# Substitutions in a minibinder against an ACT domain-containing protein

A tryptophan on a β-strand, lying beside a largely nonpolar helix face, is the most distinctive residue of this binding site. The target is an ACT domain-containing protein from a Rhodospirillaceae bacterium, and the sequence used may be just one of its domains. All structures and changes in binding described here come from computation, and none is measured.

Target sequence: MSADFHRPQPSSGHNKPTTYDFVVYAEATPDVMPRVLDQFAKRSLVSTRWYSASVDGFAPQLQIDVRVSGVDEHQACHIARCLERLVHVQEVATARG

Starting minibinder, 81 residues: GIILHHNPFTAKPYKDGSFSQALLFEYIDKETGKKKVMLSIARYSAKTKKASIYEYIYDDISDVPNLKKDKNGEYYYEFDD

Co-folded model of the target and the binder:
Amino acid sequence: MSADFHRPQPSSGHNKPTTYDFVVYAEATPDVMPRVLDQFAKRSLVSTRWYSASVDGFAPQLQIDVRVSGVDEHQACHIARCLERLVHVQEVATARG
Amino acid sequence: GIILHHNPFTAKPYKDGSFSQALLFEYIDKETGKKKVMLSIARYSAKTKKASIYEYIYDDISDVPNLKKDKNGEYYYEFDD
């Protein structure tokens, strides 16, 4: 039997806003860009960094890197699931910044 | 559609918590095979707590209004206040 030891997490004095990076892999179509932008804007999230580029290969692919602040892990996971449901989106990865 | 190069990105926050964000990129229009430019603008209203996305398509980057260049020669979008 594996044991999970739960301790109360120490009270955190962290004042730093939580920052998450999202990497979206999609088919290379222009419609994907505004749809990804909308997912953040409709949640009042201002992107602090945006980078996108076509990735050459067997099938053309678009990679979109978006950084947002003020998002906790629960919200980041929820946004990632919503991004995955968008037309032409193939995969979404998240990382705490 | 093929995305040809990196995208200029500009965001402007307002005092009331509203913001505007612009995204500009070039692509190859699938139907015509011609290069096009898309300007996507997101506007979030802190009063209504809603966002709107506006999409504008141009034949060339020189047709896009309110584009400026920074010291490195990179485009950015200047919002009208």

On the target, the strand carries Trp50, the helix presents Pro30, Met33, Pro34, Leu37, Asp38, Ala41 and Lys42, and a loop including Ser44 to Ser47 joins the two. The binder meets them with a β-sheet and its N-terminal segment. Every substitution is in the binder, and each mutant is built on and compared with the running best, initially the starting design.

## The binder's sheet against the target's helix and loop

The first mutant combines Tyr27Gln and Tyr44Leu. The two tyrosines lie on the binder's second and third strands and rest on the target's Pro30 and Ser44, respectively. Predicted binding is far weaker, and the complex has no reliable model. Removing an aromatic ring from each end of the sheet's contact area may cost too much surface, although the two effects cannot be separated.

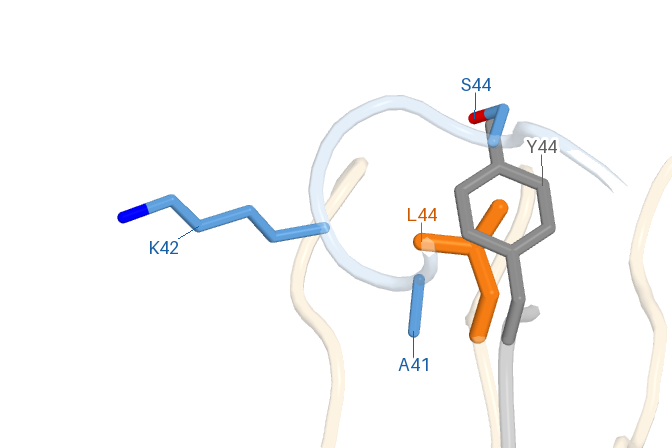
Tyr44Leu near the target's Ala41, Lys42 and Ser44, with the old side chain in gray, the new one in orange and target residues in blue. Each close-up shows one of several predicted models, with close polar atoms joined by dashes; some don't hold up in repeat predictions, and the text doesn't count them.

Phe19Tyr, Gln21Met and Glu55Tyr come next. On the binder's second strand, Phe19 covers the target's Ala41, Ser44, Leu45 and Val46, while Gln21 touches Leu37 and Val46 and hydrogen-bonds to the Ser47 backbone. Glu55, on the fourth strand, meets the target's Pro34. This mutant scores far below the running best and cannot be placed with confidence. One possible cause is that methionine cannot supply the glutamine's hydrogen bond.

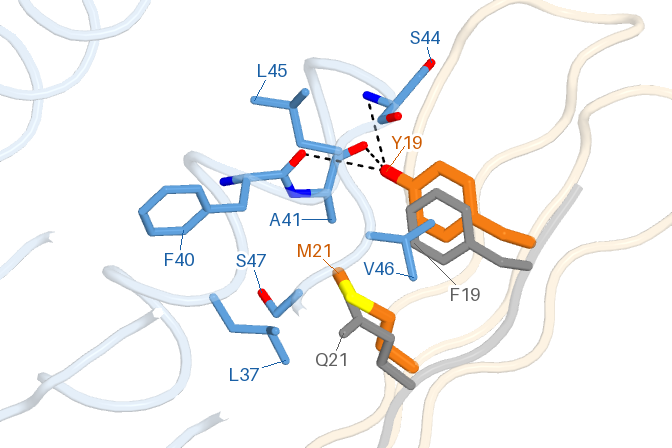
Phe19Tyr and Gln21Met beside the target's Leu37, Phe40, Ala41 and Ser44 to Ser47.

Gln21Val changes the same glutamine, together with Ile53Arg at a fourth-strand residue that lies against the target's Asp38. The pair is expected to reduce affinity greatly, and the binding mode becomes uncertain. Arginine could in principle pair with the aspartate, but any such benefit seems outweighed by losing the glutamine's amide, the isoleucine's packing, or both.

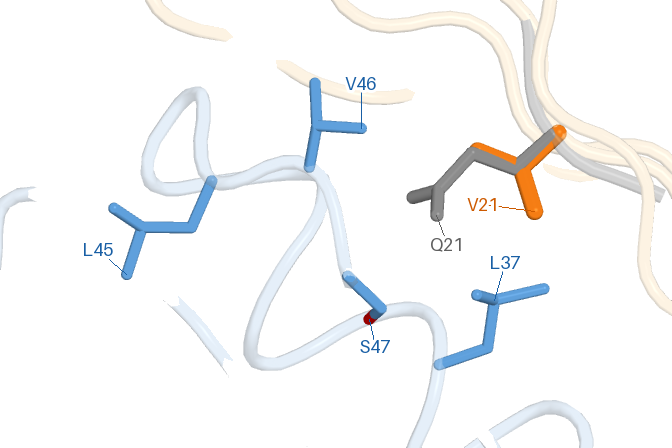
Gln21Val, overlaid on the earlier design's pose, with the target's Leu37, Leu45, Val46 and Ser47.

Leu23Met alters a second-strand residue in contact with the target's Met33 and Trp50, and Tyr44Phe removes the hydroxyl from the ring beside the target's Ser44. The mutant is a much poorer predicted binder. Both new side chains keep the old partners, so the contacts leave this large drop unexplained.

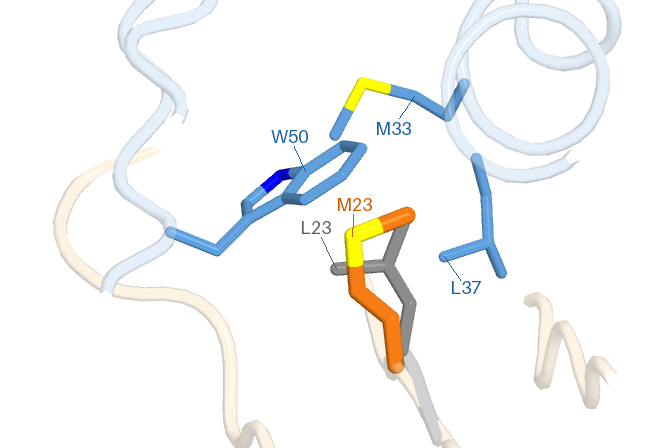
Leu23Met among the target's Met33, Leu37 and Trp50.

Phe19Leu shrinks the side chain covering the target's loop, and Ala51Asp adds a charge on the fourth strand, where alanine touches the target's Ala41 and Lys42. The result is inferior by the score. Leu19 retains only the target's Ser44 and Val46. Asp51 touches Lys42 but also approaches the target's Asp38, and the binder's Glu55 now lies near the target's Asp31. Reduced packing and repulsion between carboxylates may both contribute.

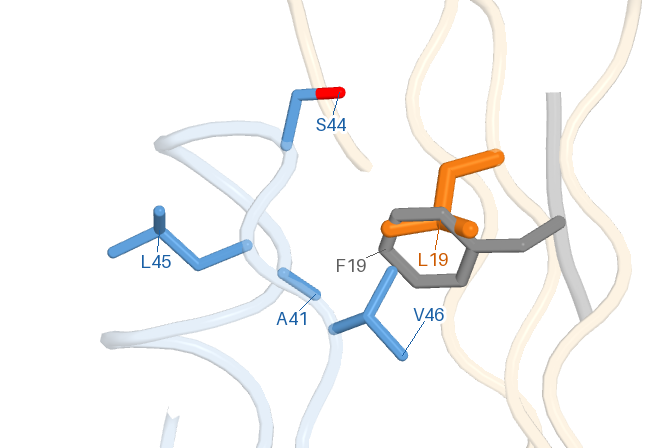
Phe19Leu with the target's Ala41, Ser44, Leu45 and Val46.

Ile2Val shortens an N-terminal residue that grazes the target's Ala28 and Ser54, while Phe25Trp enlarges a second-strand ring lying on the target's Pro30 and Met33. Predicted binding is weaker. Val2 makes a backbone hydrogen bond to the target's Ser54, and Trp25 keeps the same partners. The larger ring finds nothing new, and the binder's Gln21 loses its contact with the target's Val46, but no clear cause emerges.

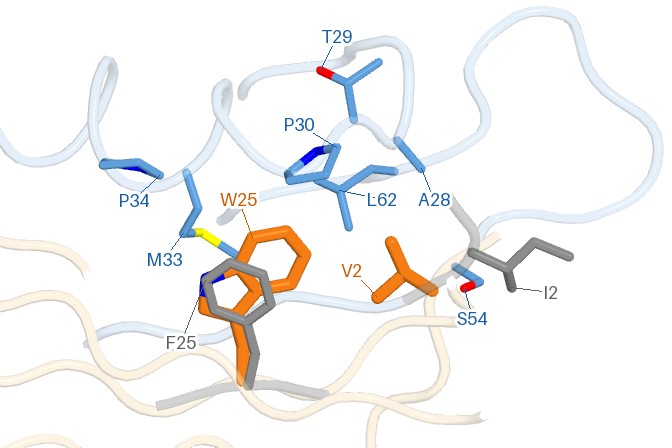
Phe25Trp and Ile2Val near the target's Ala28, Thr29, Pro30, Met33, Pro34, Ser54 and Leu62.

Ile2Ser replaces the same lightly engaged residue, and Ile53Leu changes the branching of the side chain against the target's Asp38. This mutant scores below the running best. Ser2 only brushes the target's Ser54, and Leu53 touches Pro34 in place of Asp38. The shift suggests that shape matters at position 53 as well as hydrophobicity.

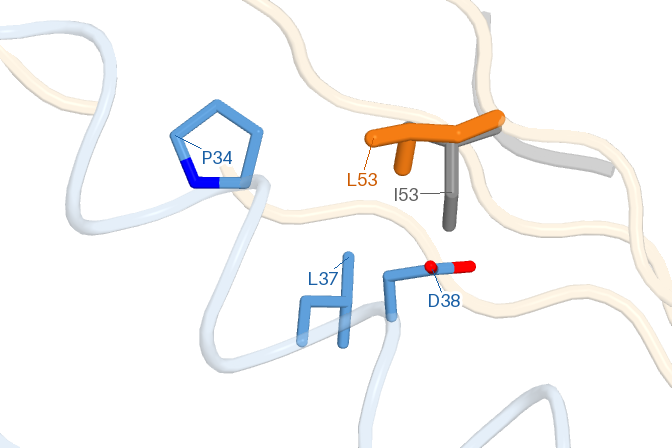
Ile53Leu beside the target's Pro34, Leu37 and Asp38.

Phe19Tyr, at the ring covering the target's loop, is now paired with Leu23Val, at the residue on the target's Met33 and Trp50. These substitutions are expected to reduce affinity sharply. Tyr19 hydrogen-bonds to the backbone of the target's Ala41 and Leu45 and still touches Ser44 and Val46. Val23 keeps its partners and adds the target's Leu37. The contacts do not account for the decline, though burying a hydroxyl carries a desolvation cost that new bonds may not repay.

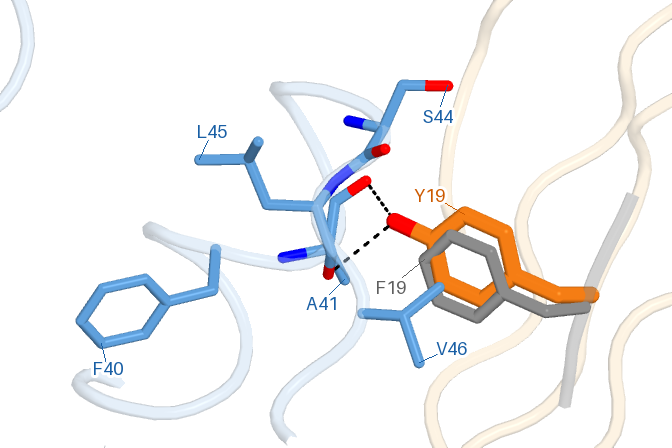
Phe19Tyr with the target's Phe40, Ala41, Ser44, Leu45 and Val46.

## The N-terminal segment and the helix face

His5Phe, Pro8Ile and Glu55Asp form the next mutant. The binder's His5 makes only slight contact with the target's Ser52, Pro8 on the first strand has no persistent partner, and Glu55 rests on the target's Pro34. The mutant is a better predicted binder and becomes the running best, carrying all three substitutions forward. Neither Phe5 nor Ile8 touches the target steadily, and Asp55 stays on Pro34. The binder's Asn7 gains a hydrogen bond to the target's Ser52 backbone. The benefit may be indirect, since replacing proline restores a backbone NH and could favor the strand.

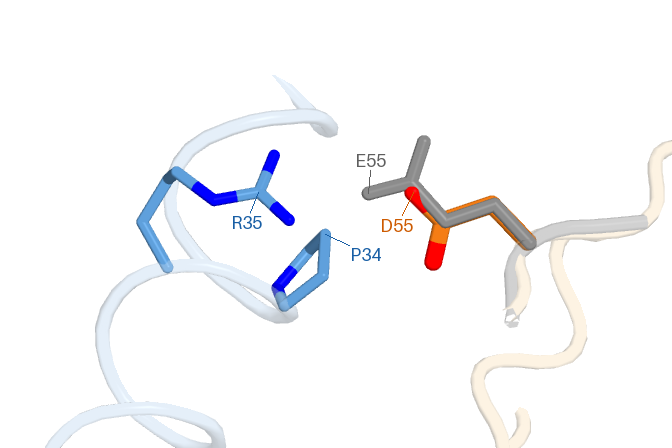
Glu55Asp next to the target's Pro34 and Arg35.

Leu23Phe places a ring where leucine meets the target's Met33 and Trp50. It comes with Ile53Asn, at a residue that now touches the target's Leu37 as well as Asp38. The mutant is far inferior by the score, with no dependable placement on the target. Phenylalanine may fit the leucine's space badly, and asparagine offers little nonpolar surface to Leu37.

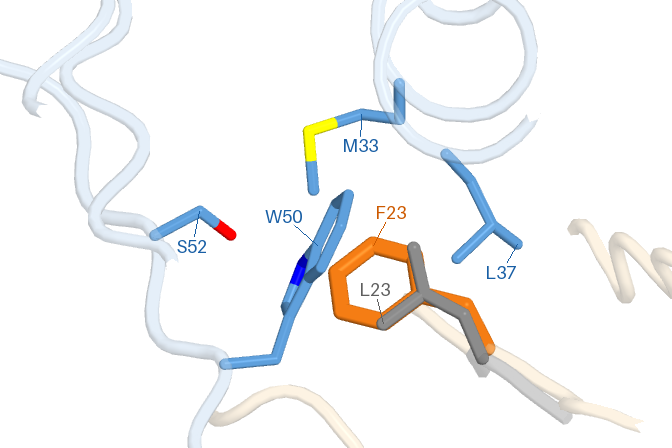
Leu23Phe with the target's Met33, Leu37, Trp50 and Ser52.

Ala42Ile enlarges a third-strand residue facing the target's Leu37, and Asp55Val removes the charge beside the target's Pro34. Predicted binding is much weaker, and the model of the complex is unreliable. Where a methyl group already reaches the helix, isoleucine could push the surfaces apart, though the valine may share responsibility.

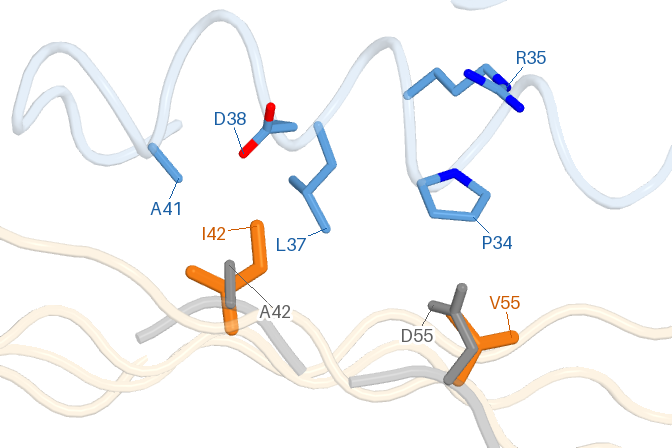
Ala42Ile and Asp55Val along the target's Pro34, Arg35, Leu37, Asp38 and Ala41.

## Contacts along the target's loop and strand

Asn7His replaces a loop residue that touches the target's Tyr51 and hydrogen-bonds to both the side chain and backbone of its Ser52. Gln21Met accompanies it, at the residue bonded to the target's Ser47 backbone. The mutant scores well below the running best and lacks a trustworthy binding mode. Every mutant that replaces Gln21 with a nonpolar residue behaves this way, which suggests a need for its amide, although the substitution is never made alone.

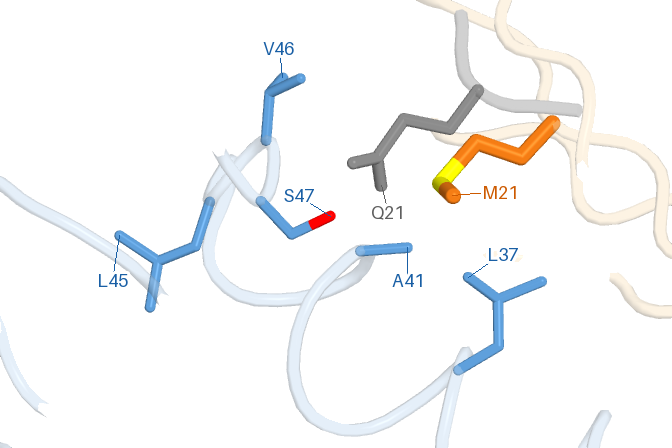
Gln21Met near the target's Leu37, Ala41, Leu45, Val46 and Ser47.

Phe19Trp enlarges the ring on the target's Ala41 and adjoining loop, while Ile53Asp introduces a carboxylate opposite the target's Leu37 and Asp38. Together they are expected to reduce affinity severely, and no convincing complex is obtained. The indole may fit poorly against the loop, and the aspartate would probably be repelled by Asp38.

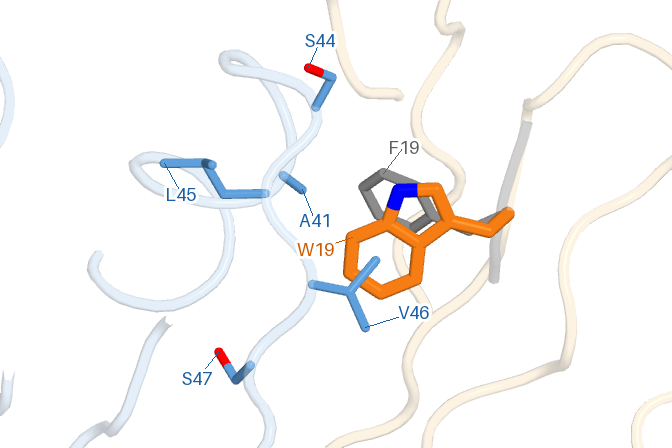
Phe19Trp, overlaid on the earlier design's pose, with the target's Ala41 and Ser44 to Ser47.

Phe25Met replaces the ring on the target's Pro30 and Met33, and Ile53His again changes the residue on its Leu37 and Asp38. This is a far poorer predicted binder. Met25 keeps both partners and adds the target's Pro34, whereas His53 leaves both of its own for Pro34. As with leucine, the replacement at position 53 fails to reproduce the isoleucine's fit, which may explain part of the loss.

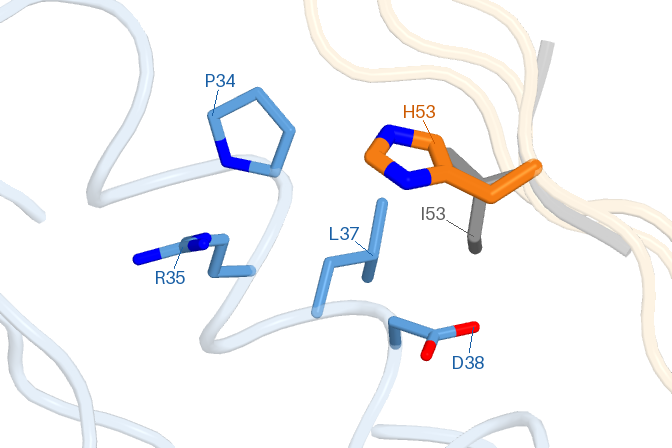
Ile53His beside the target's Pro34, Arg35, Leu37 and Asp38.

Phe9Tyr adds a hydroxyl to a first-strand ring lying on the target's Ser47 and Trp50. Ser40Val changes a third-strand residue that only skims the target's Pro34 and Leu37. The mutant is superior by the score, and both substitutions enter the running best. Tyr9 retains its packing and hydrogen-bonds to the target's Ser47 backbone, while the binder's Gln21 moves its own bond from Ser47 to the target's Leu45. Val40 now rests against Pro34 and Leu37. Either change could help, since one supplies a polar partner to the loop and the other a nonpolar, strand-favoring residue opposite the helix.

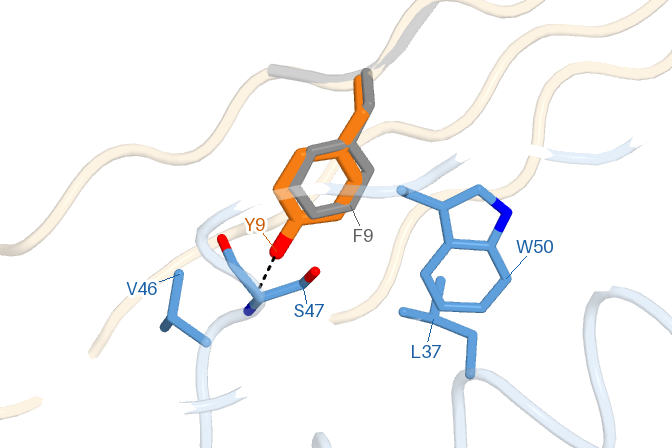
Phe9Tyr with the target's Leu37, Val46, Ser47 and Trp50.

## The two ends of the helix and the strand edge

Tyr27Val and Met38Ile, on the binder's second and third strands, replace two residues that both touch the target's Pro30. Predicted binding is weaker. Neither new side chain maintains a contact with the target, probably because these shorter, β-branched residues cannot reach the proline.

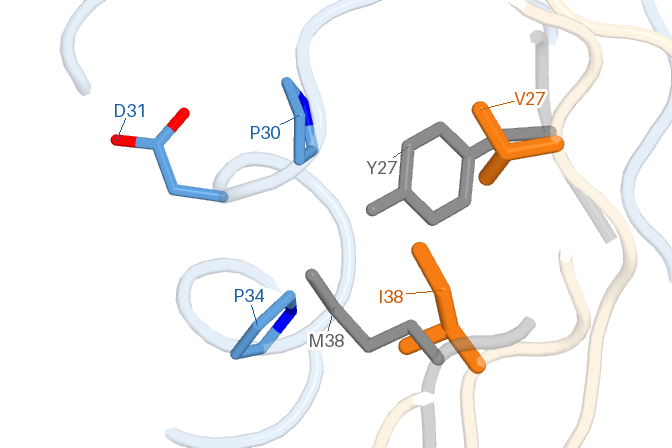
Met38Ile and Tyr27Val near the target's Pro30, Asp31 and Pro34.

Asn7Ala removes an amide from a residue that now touches the target's Trp50 and hydrogen-bonds to the Trp50 backbone and to the target's Ser52. Ser52Tyr changes the binder's own Ser52, a fourth-strand residue with no lasting target contact. The pair is expected to enhance affinity and is carried forward. Ala7 lightly touches the target's Met33, Trp50 and Ser52, and Tyr52 remains without a steady partner. The N-terminal segment rearranges: Ile3 loses its bond to the target's Ser54, Ile2 and Leu4 pair backbone to backbone with the target's Asp56 and Ser54, and Phe5 reaches its Ala28. A small residue at position 7 may let the segment lie along the target's strand, though an effect of Tyr52 cannot be excluded.

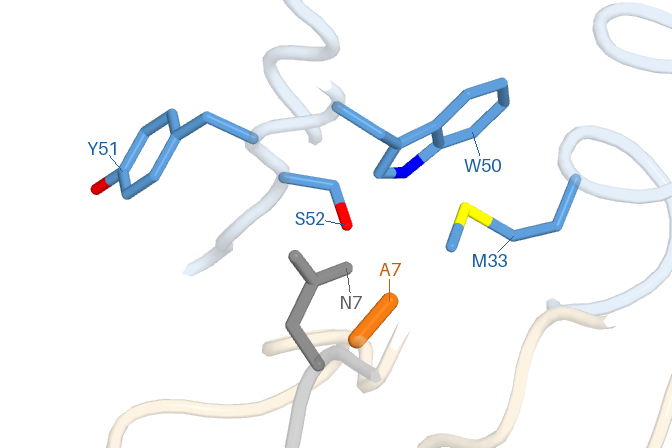
Asn7Ala with the target's Met33, Trp50, Tyr51 and Ser52.

Ala7Trp and Ala51His enlarge two alanines, one in light contact with the target's Met33, Trp50 and Ser52, the other against its Ala41 and Lys42. The mutant scores below the running best. Trp7 lies on the target's Trp50, Tyr51 and Ser52 and bonds to the Ser52 backbone, while His51 bonds to the backbone of the target's Ala41 and Lys42. However, the binder's Ile2 shifts to the target's Ala28 and Thr29, the backbone pairing with Asp56 and Ser54 disappears, and Phe5 leaves Ala28. Bulk at position 7 may displace the segment, costing more than the new contacts provide.

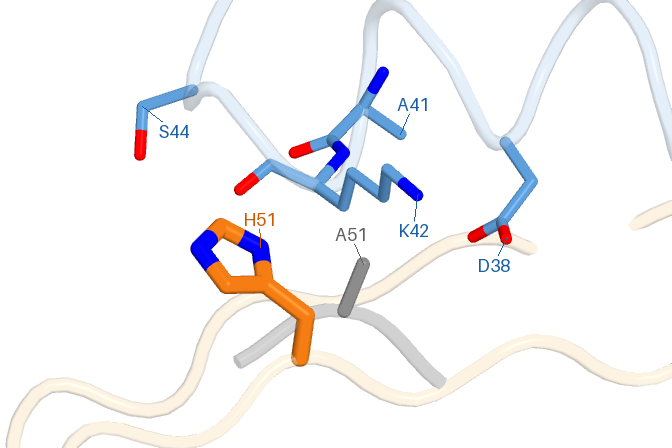
Ala51His near the target's Asp38, Ala41, Lys42 and Ser44.

## The assembled interface

The best design overall carries His5Phe, Asn7Ala, Pro8Ile, Phe9Tyr, Ser40Val, Ser52Tyr and Glu55Asp. It scores far above the starting design, and its interface is predicted with confidence. In this model the binder's Phe5 is surrounded by the target's Ala28, Thr29, Pro30, Met33, Ala53 and Leu62.

Final sequence: GIILFHAIYTAKPYKDGSFSQALLFEYIDKETGKKKVMLVIARYSAKTKKAYIYDYIYDDISDVPNLKKDKNGEYYYEFDD

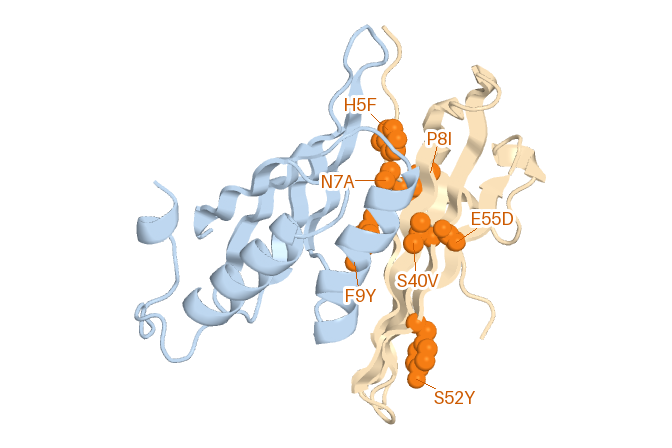
The whole final complex, with the target in pale blue, the binder in pale orange and side chains that differ from the start as orange spheres.

Because substitutions are always tested in groups, preferences at single positions remain inferences. Along the target's strand, the predictions favor backbone pairing through binder positions 2 and 4, a phenylalanine at 5 and a small residue at 7. Around the target's Trp50 and the preceding loop, they favor Leu23, a plain phenyl ring at 19, Tyr44, and hydrogen bonds to the target backbone from Tyr9 and Gln21.

Against the helix, the predictions favor closely fitted, mostly nonpolar side chains: Phe25, Tyr27 and Met38 reaching the target's Pro30, Val40 on Pro34, alanines at 42 and 51, and isoleucine at 53. They argue against nonpolar replacements for Gln21, carboxylates near the target's Asp38, shorter side chains facing Pro30, and added bulk at 7, 42 or 51. Even conservative changes at 19, 23 and 53 appear only in poorer predicted binders, and extra hydrogen bonds alone do not ensure stronger predicted binding.